The target is large ribosomal subunit protein uL23 from a Micrarchaeota archaeon.

Target sequence: MIIAILRTEKAMNDLMNNKLYFIVDLRATKPQIKEFVEKNFNVKVESVRTHINMRGEKIAIVKLAKDYNANEILDKITIG

Starting antibody Fv, with heavy chain (HC) and light chain (LC) each numbered sequentially: VH: QVQLVQSGAEVKKPGASVKVSCKVSGYTSKFRITHWVRQAPGKGLEWMGGFFKFLDEAIYAQKFQGRVTMTEDTSTDTAYMELSSLRSEDTAVYYCATSNFANVLSGWFDPWGQGTLVTVSS VL: QSVVTQPPSVSAAPGQKVTISCSGSSSNLGTNGFSWYQQLPGTAPKLLIYDNNKRPSGIPDRFSGSKSGTSATLGITGLQTGDEADYYCGTSENTKTLGVFGGGTKLTVL

The predicted pose of the binder on its target:
Amino acid sequence: MIIAILRTEKAMNDLMNNKLYFIVDLRATKPQIKEFVEKNFNVKVESVRTHINMRGEKIAIVKLAKDYNANEILDKITIG
Amino acid sequence: QVQLVQSGAEVKKPGASVKVSCKVSGYTSKFRITHWVRQAPGKGLEWMGGFFKFLDEAIYAQKFQGRVTMTEDTSTDTAYMELSSLRSEDTAVYYCATSNFANVLSGWFDPWGQGTLVTVSS
Amino acid sequence: QSVVTQPPSVSAAPGQKVTISCSGSSSNLGTNGFSWYQQLPGTAPKLLIYDNNKRPSGIPDRFSGSKSGTSATLGITGLQTGDEADYYCGTSENTKTLGVFGGGTKLTVL
Repeated sequence: MIIAILRTEKAMNDLMNNKLYFIVDLRATKPQIKEFVEKNFNVKVESVRTHINMRGEKIAIVKLAKDYNANEILDKITIG
Repeated sequence: QVQLVQSGAEVKKPGASVKVSCKVSGYTSKFRITHWVRQAPGKGLEWMGGFFKFLDEAIYAQKFQGRVTMTEDTSTDTAYMELSSLRSEDTAVYYCATSNFANVLSGWFDPWGQGTLVTVSS
Repeated sequence: QSVVTQPPSVSAAPGQKVTISCSGSSSNLGTNGFSWYQQLPGTAPKLLIYDNNKRPSGIPDRFSGSKSGTSATLGITGLQTGDEADYYCGTSENTKTLGVFGGGTKLTVL
């Protein structure tokens, strides 16, 4: 499951590459993350990459399909 | 513009349950998080958990896991916190407060409800 | 003990400046934001500072915030008798503990 949205300098810089960064449950799989993001944010996902950071958190880097804009999605979440 | 209005004070006996309501006005985003924070008389603020509107799920502070349930009625935008197996040390003012999922780790709680006094006495 | 620690009380005369510290004990706090709340007697907490150093609309600029490492500071200048209240810092420890508050600081304006 997705637990938080990251707004680190790296995450914010990658918005221009149409990517959103999340902290996810350690047991979450890439297909589960893709399905969750598509359903809850009404987007299509091109790819999901994951890694474990130095704090032991699972980071998901979710690239949106070209018809969607990660900046606009993040703005929608922030504004409400 | 955003307002949180809570239900009135309650007096309960040990072993009972209490359900406090919090009506949210002016915050229509599905990314709202509604938190519950309590304050025992003369004491500080204690976070109890938060309900994520878009997930329809709650995260509870470990201390309250198993005794607390947080829900929301989407038709009325009313959040509820139910605390069971009440003890005298549960006497406190219970606040609801909001945050946004986009800022959950850098988050702040704004606005707050007016508070609901729950008194547990025999 | 709480993850964050505040002095139990501070005092200063009207017109003076005071600072209230909030010291974290967890490395996670180095990356998370701090907020500050004012609680006047008999009222709900009110947000004064968010995201370390930002003021919501309606909060005068004599309230300021800063962060260094895992510690945060609330500054109040031009103290007024109406500033007598309890002040709480707040933060998030992790994704399972979204609200962590300091023990509160009682400000007395003498």

Every structure and binding outcome here is computed, and none is measured.

## Design 1: HC F31T

HC F31, in CDR-H1, packs against target F41 and I77. The change to threonine is flagged for a large predicted affinity loss. No reliable pose emerges, possibly because a small, polar side chain cannot cover this hydrophobic pair.

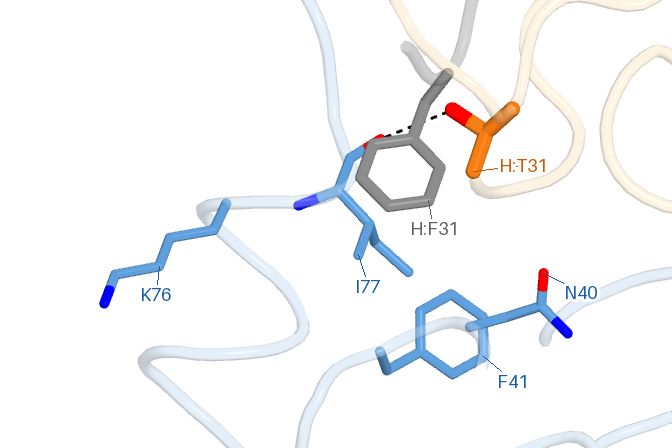
HC F31T near target F41 and I77, with the old side chain gray, the new one orange and target residues blue. The close-ups each come from a single predicted structure, whose polar contacts are dashed; a bond that most other predictions lack is treated as absent in the text.

## Design 2: HC F101W

HC F101, in CDR-H3, lies against the target strand at I3, A4 and I5. With tryptophan here, the predicted outcome is a decline in binding. The indole also reaches target I2, F22, F41 and I77 and hydrogen-bonds to the I3 backbone. Despite that reach, it may be too bulky to sit comfortably.

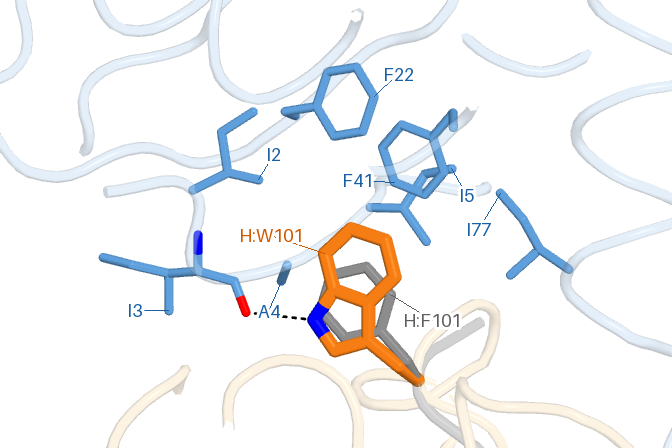
HC F101W with target I2 to I5, F22, F41 and I77.

## Design 3: HC F54L

HC F54, in CDR-H2, rests on target helix residues F36 and N40. Predicted binding after F54L is stronger, and this becomes the working design. Leucine keeps both partners. HC K30 gains packing on target N40, while HC S29 leaves target G80 and HC A102 leaves target T78. A smaller hydrophobe may let the loops settle better against the helix.

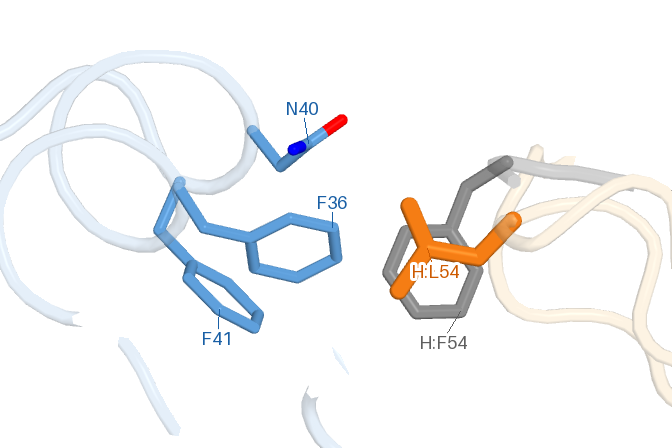
HC F54L with target F36, N40 and F41.

## Design 4: HC N100Y

HC N100, in CDR-H3, touches target I77 and hydrogen-bonds to its backbone. The tyrosine substitution sharply reduces predicted affinity. The complex cannot be placed with confidence; a large ring probably neither fits here nor reproduces the amide's bond.

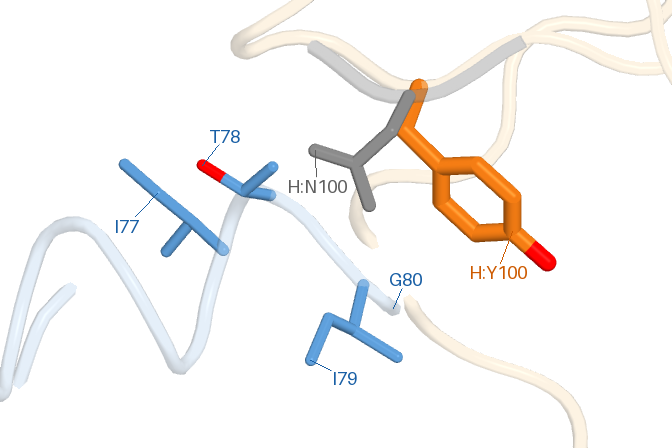
HC N100Y with target I77 to G80.

## Design 5: LC T95F

LC T95, in CDR-L3, sits against target I3 and I23. T95F greatly weakens predicted binding. No dependable pose results, which suggests that this spot, though hydrophobic, lacks room for a ring.

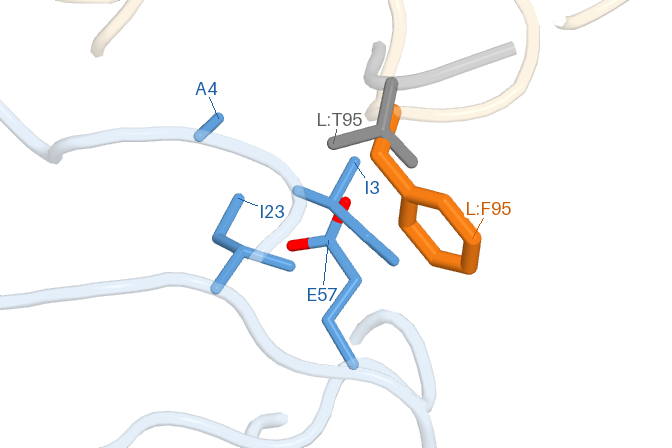
LC T95F with target I3, A4, I23 and E57.

## Design 6: HC F101L

In the working design, HC F101 contacts target I2 through I5. F101L appears to improve binding in the model and is carried forward. Leucine keeps those partners, adds target F41 and forms a backbone-to-backbone hydrogen bond with I5. A compact hydrophobe likely lets the loop approach the strand more closely.

Elsewhere, HC K30 gains a hydrogen bond to target N40, HC F52 reaches target I3, and HC L55 moves from target F36 to I2. Hydrogen bonds from HC N103 to target R7 and from LC N28 to target R55 disappear.

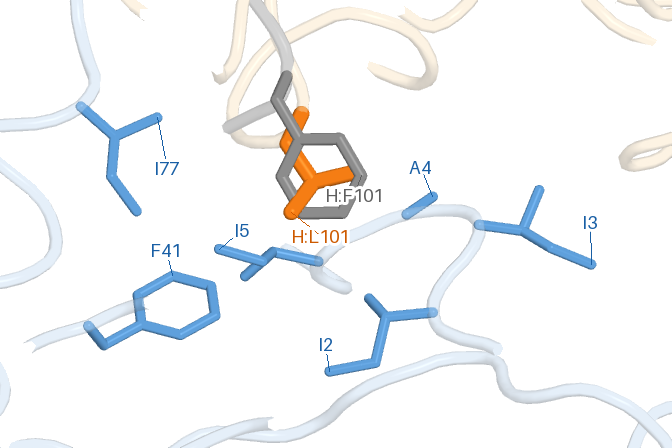
HC F101L with target I2 to I5, F41 and I77.

## Design 7: HC L54P

HC L54 packs against target F36 and N40. Proline here is flagged for a large predicted affinity loss. It loses both partners and only grazes target I2, although HC F31 picks up target N40 and HC A102 regains target T78. Proline probably lacks the reach of leucine or phenylalanine and may distort the loop.

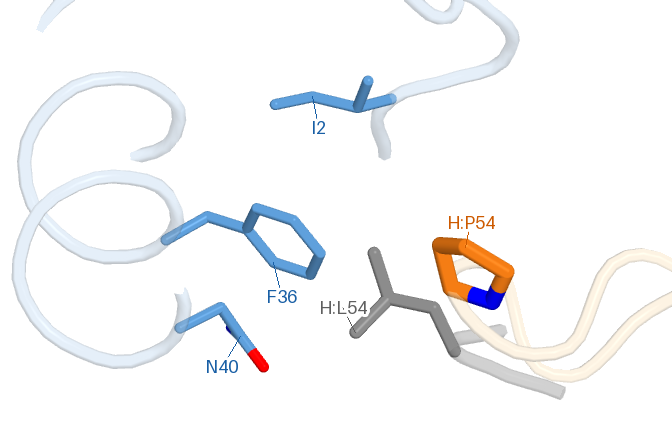
HC L54P with target I2, F36 and N40.

## Design 8: LC D51I

LC D51, in CDR-L2, has no lasting contact with the target. With isoleucine, the predicted outcome is an improvement, and the change joins the working design. The new side chain packs against target R7, and HC N103 gains a hydrogen bond to the target T78 backbone. HC L55 and L101 lose target I2, and L101 stops packing on target I5. Arginine has a nonpolar stem, which isoleucine may cover better than aspartate can.

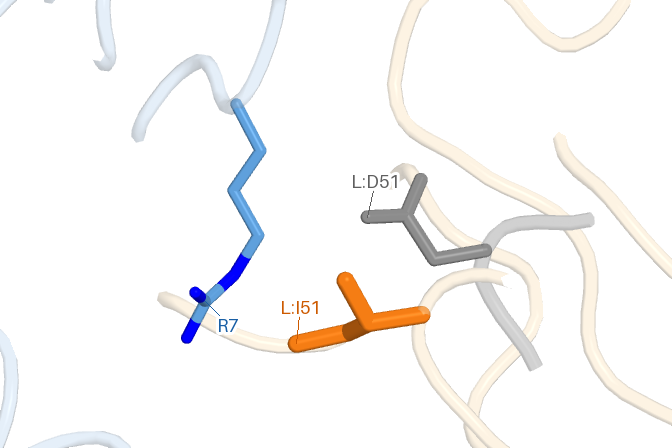
LC D51I with target R7.

## Design 9: HC F31R

HC F31 still lies against target F41 and I77. Predicted binding after F31R is much weaker. No trustworthy pose is found, plausibly because burying a charge against these hydrophobes is costly.

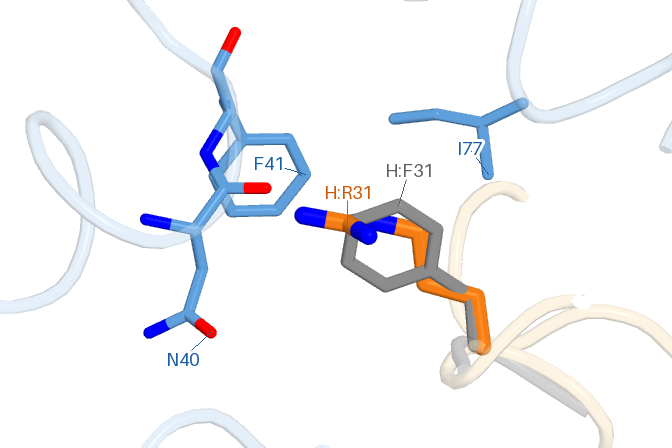
HC F31R laid onto the working design's pose, with target N40, F41 and I77.

## Design 10: HC L105K

HC L105, in CDR-H3, covers target A4 and L6. The lysine substitution greatly reduces predicted affinity. Lysine keeps both contacts, adds target I23 and forms a salt bridge with target E57, but also sits near positively charged target R55. Among other shifts, HC K30 loses a hydrogen bond to target N40, and HC N103 and W108 leave target T78. Repulsion and partial burial of the charge may outweigh the salt bridge.

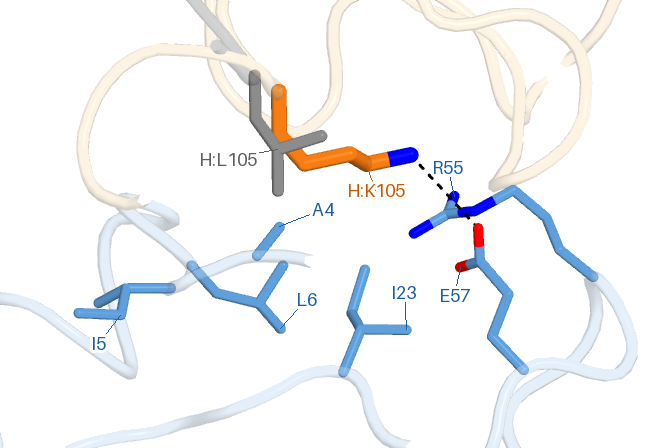
HC L105K with target A4, L6, I23, R55 and E57.

## Design 11: HC N103D

HC N103, in CDR-H3, hydrogen-bonds to the backbone of target T78. N103D markedly weakens predicted binding. Aspartate trades that bond for a salt bridge with target R7. The likely cost is the loss of the amide, which can donate a hydrogen bond to a backbone carbonyl as a carboxylate cannot.

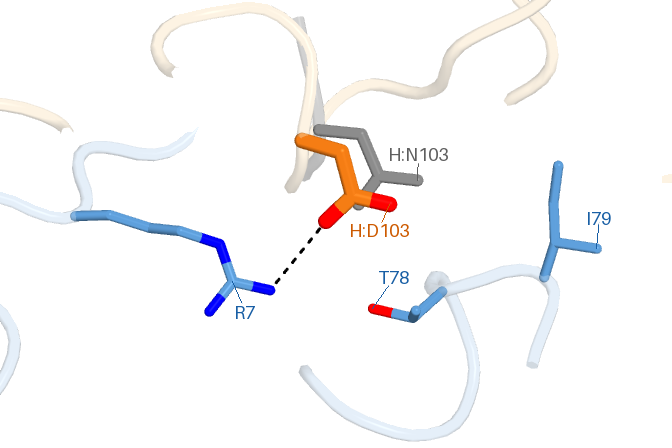
HC N103D with target R7, T78 and I79.

## Design 12: HC F31L

This change puts an aliphatic side chain in place of the HC F31 ring on target F41 and I77. In the model, F31L appears to impair binding severely. Leucine touches the same residues, while HC N103 loses its bond to target T78. The local contacts do not explain so large a drop; the ring's size and flat face may matter beyond hydrophobicity.

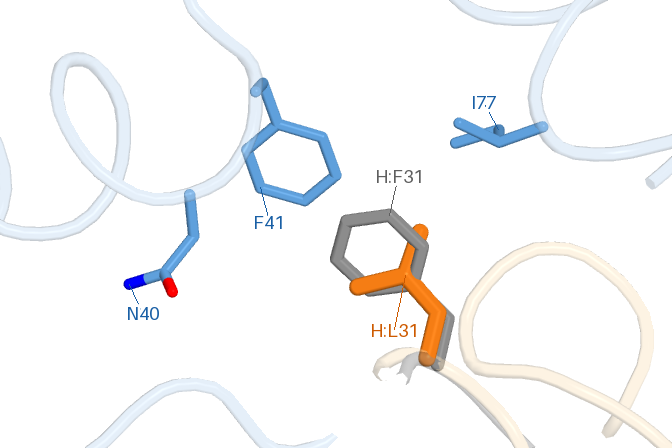
HC F31L with target N40, F41 and I77.

## Design 13: HC L101K

HC L101 now packs on target A4 and shares a backbone hydrogen bond with target I5. Lysine is flagged for a large predicted affinity loss. The model gives no reliable pose, probably because these nonpolar surroundings tolerate charge poorly.

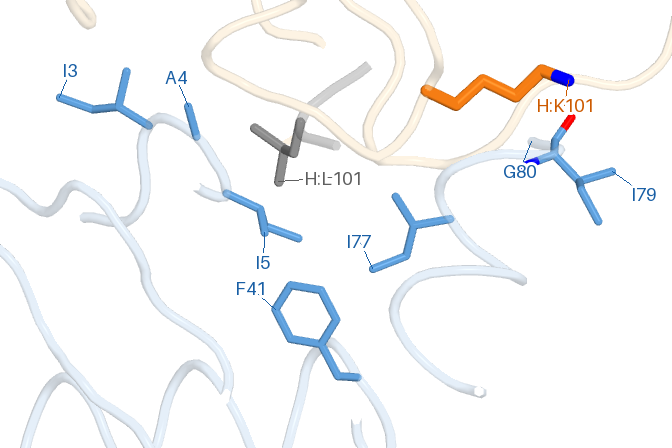
HC L101K laid onto the working design's pose, with target I3 to I5, F41 and I77.

## Design 14: HC L101F

HC L101, beside target A4 and I5, reverts to phenylalanine. The predicted outcome is a decline in binding. The backbone bond to I5 survives, but packing moves from A4 to target I2. HC F31 and L54 gain target N40, and HC L55 regains target F36. Since both residues can make the backbone bond, leucine's advantage more likely comes from side-chain fit.

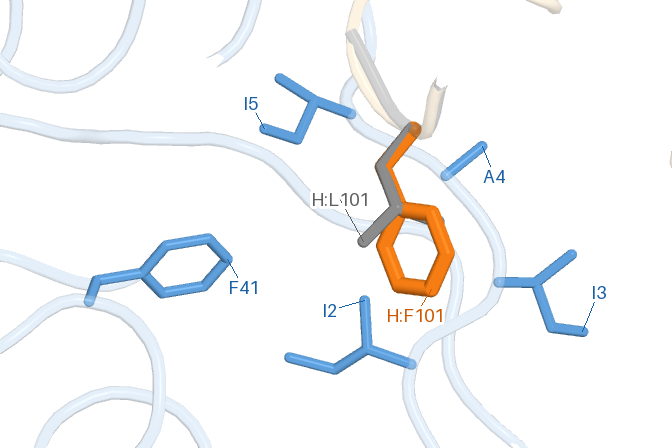
HC L101F with target I2 to I5 and F41.

## Design 15: LC N32S

LC N32, in CDR-L1, packs on target R7 and hydrogen-bonds to the backbone of R7 and T8. Predicted binding after N32S is much weaker. Serine makes no persistent contact and is probably too short to replace the amide. HC L105 also loses target L6, and LC T95 loses its backbone bond to target E57. Added packing by HC L54 and L101 does not compensate.

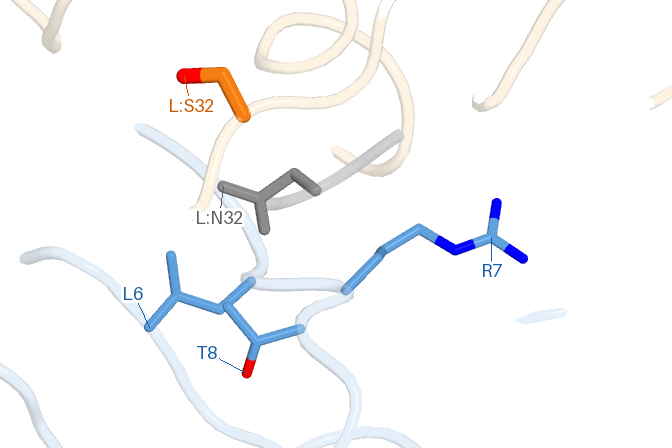
LC N32S with target L6, R7 and T8.

## Design 16: HC A102E

HC A102, in CDR-H3, touches target I77 and hydrogen-bonds through its backbone to target R7. The glutamate substitution sharply reduces predicted affinity. Those contacts give way to packing on target R7 and L74, a salt bridge with R7 and a hydrogen bond to target T78. HC N103 and W108 both lose T78, suggesting that the longer side chain displaces its neighbors.

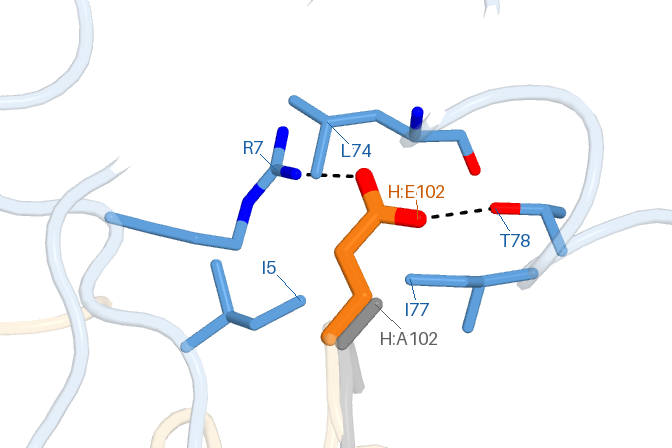
HC A102E with target R7, L74, I77 and T78.

## Design 17: HC F31D

Aspartate replaces the HC F31 ring that covers target F41 and I77. F31D greatly weakens predicted binding. It only brushes I77, and new packing by HC L54, L55 and L101 does not make up the loss. Like the other replacements here, it probably fails to supply the broad nonpolar face of phenylalanine.

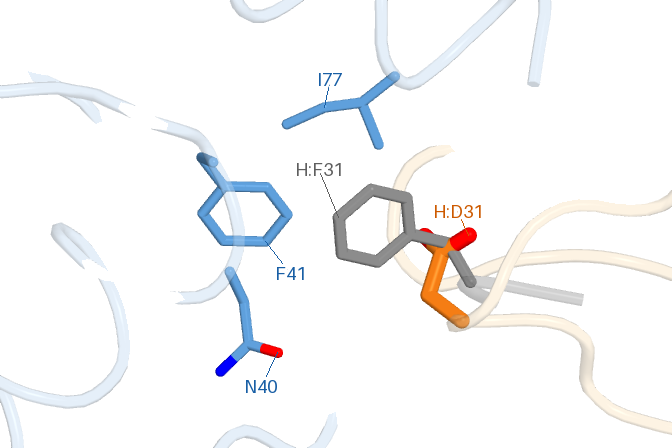
HC F31D with target N40, F41 and I77.

## Final design

The best design carries HC F54L + HC F101L + LC D51I. Its interface is modelled with confidence, and its predicted binding is far stronger than that of the starting design.

Final sequences: VH: QVQLVQSGAEVKKPGASVKVSCKVSGYTSKFRITHWVRQAPGKGLEWMGGFFKLLDEAIYAQKFQGRVTMTEDTSTDTAYMELSSLRSEDTAVYYCATSNLANVLSGWFDPWGQGTLVTVSS VL: QSVVTQPPSVSAAPGQKVTISCSGSSSNLGTNGFSWYQQLPGTAPKLLIYINNKRPSGIPDRFSGSKSGTSATLGITGLQTGDEADYYCGTSENTKTLGVFGGGTKLTVL

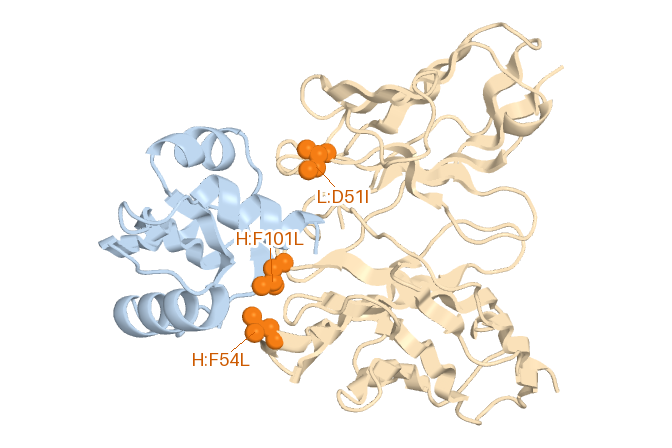
The whole final complex, with the target pale blue, the binder pale orange and changed side chains as orange spheres.

## What the target wants

The predictions favor well-fitted hydrophobes. Target F41 and I77 call for phenylalanine at HC 31, where even leucine falls far short. Leucine is preferred at HC 54, against target F36, and at HC 101, against the strand around target A4. HC L105 is best left nonpolar over target A4 and L6, and isoleucine at LC 51 suits target R7.

They also favor keeping the asparagines that bond to the target's backbone: HC N100 to I77, HC N103 to T78, and LC N32 to R7 and T8. HC A102 and LC T95 appear to need small side chains.

The changes to avoid, on these predictions, are aromatic bulk at HC 100, HC 101 and LC 95, proline at HC 54, and charge at HC 31, 101, 102, 103 and 105. Each new salt bridge to target R7 or E57 comes with much weaker predicted binding, so a nearby opposite charge is a poor reason to give up snug packing or a backbone hydrogen bond.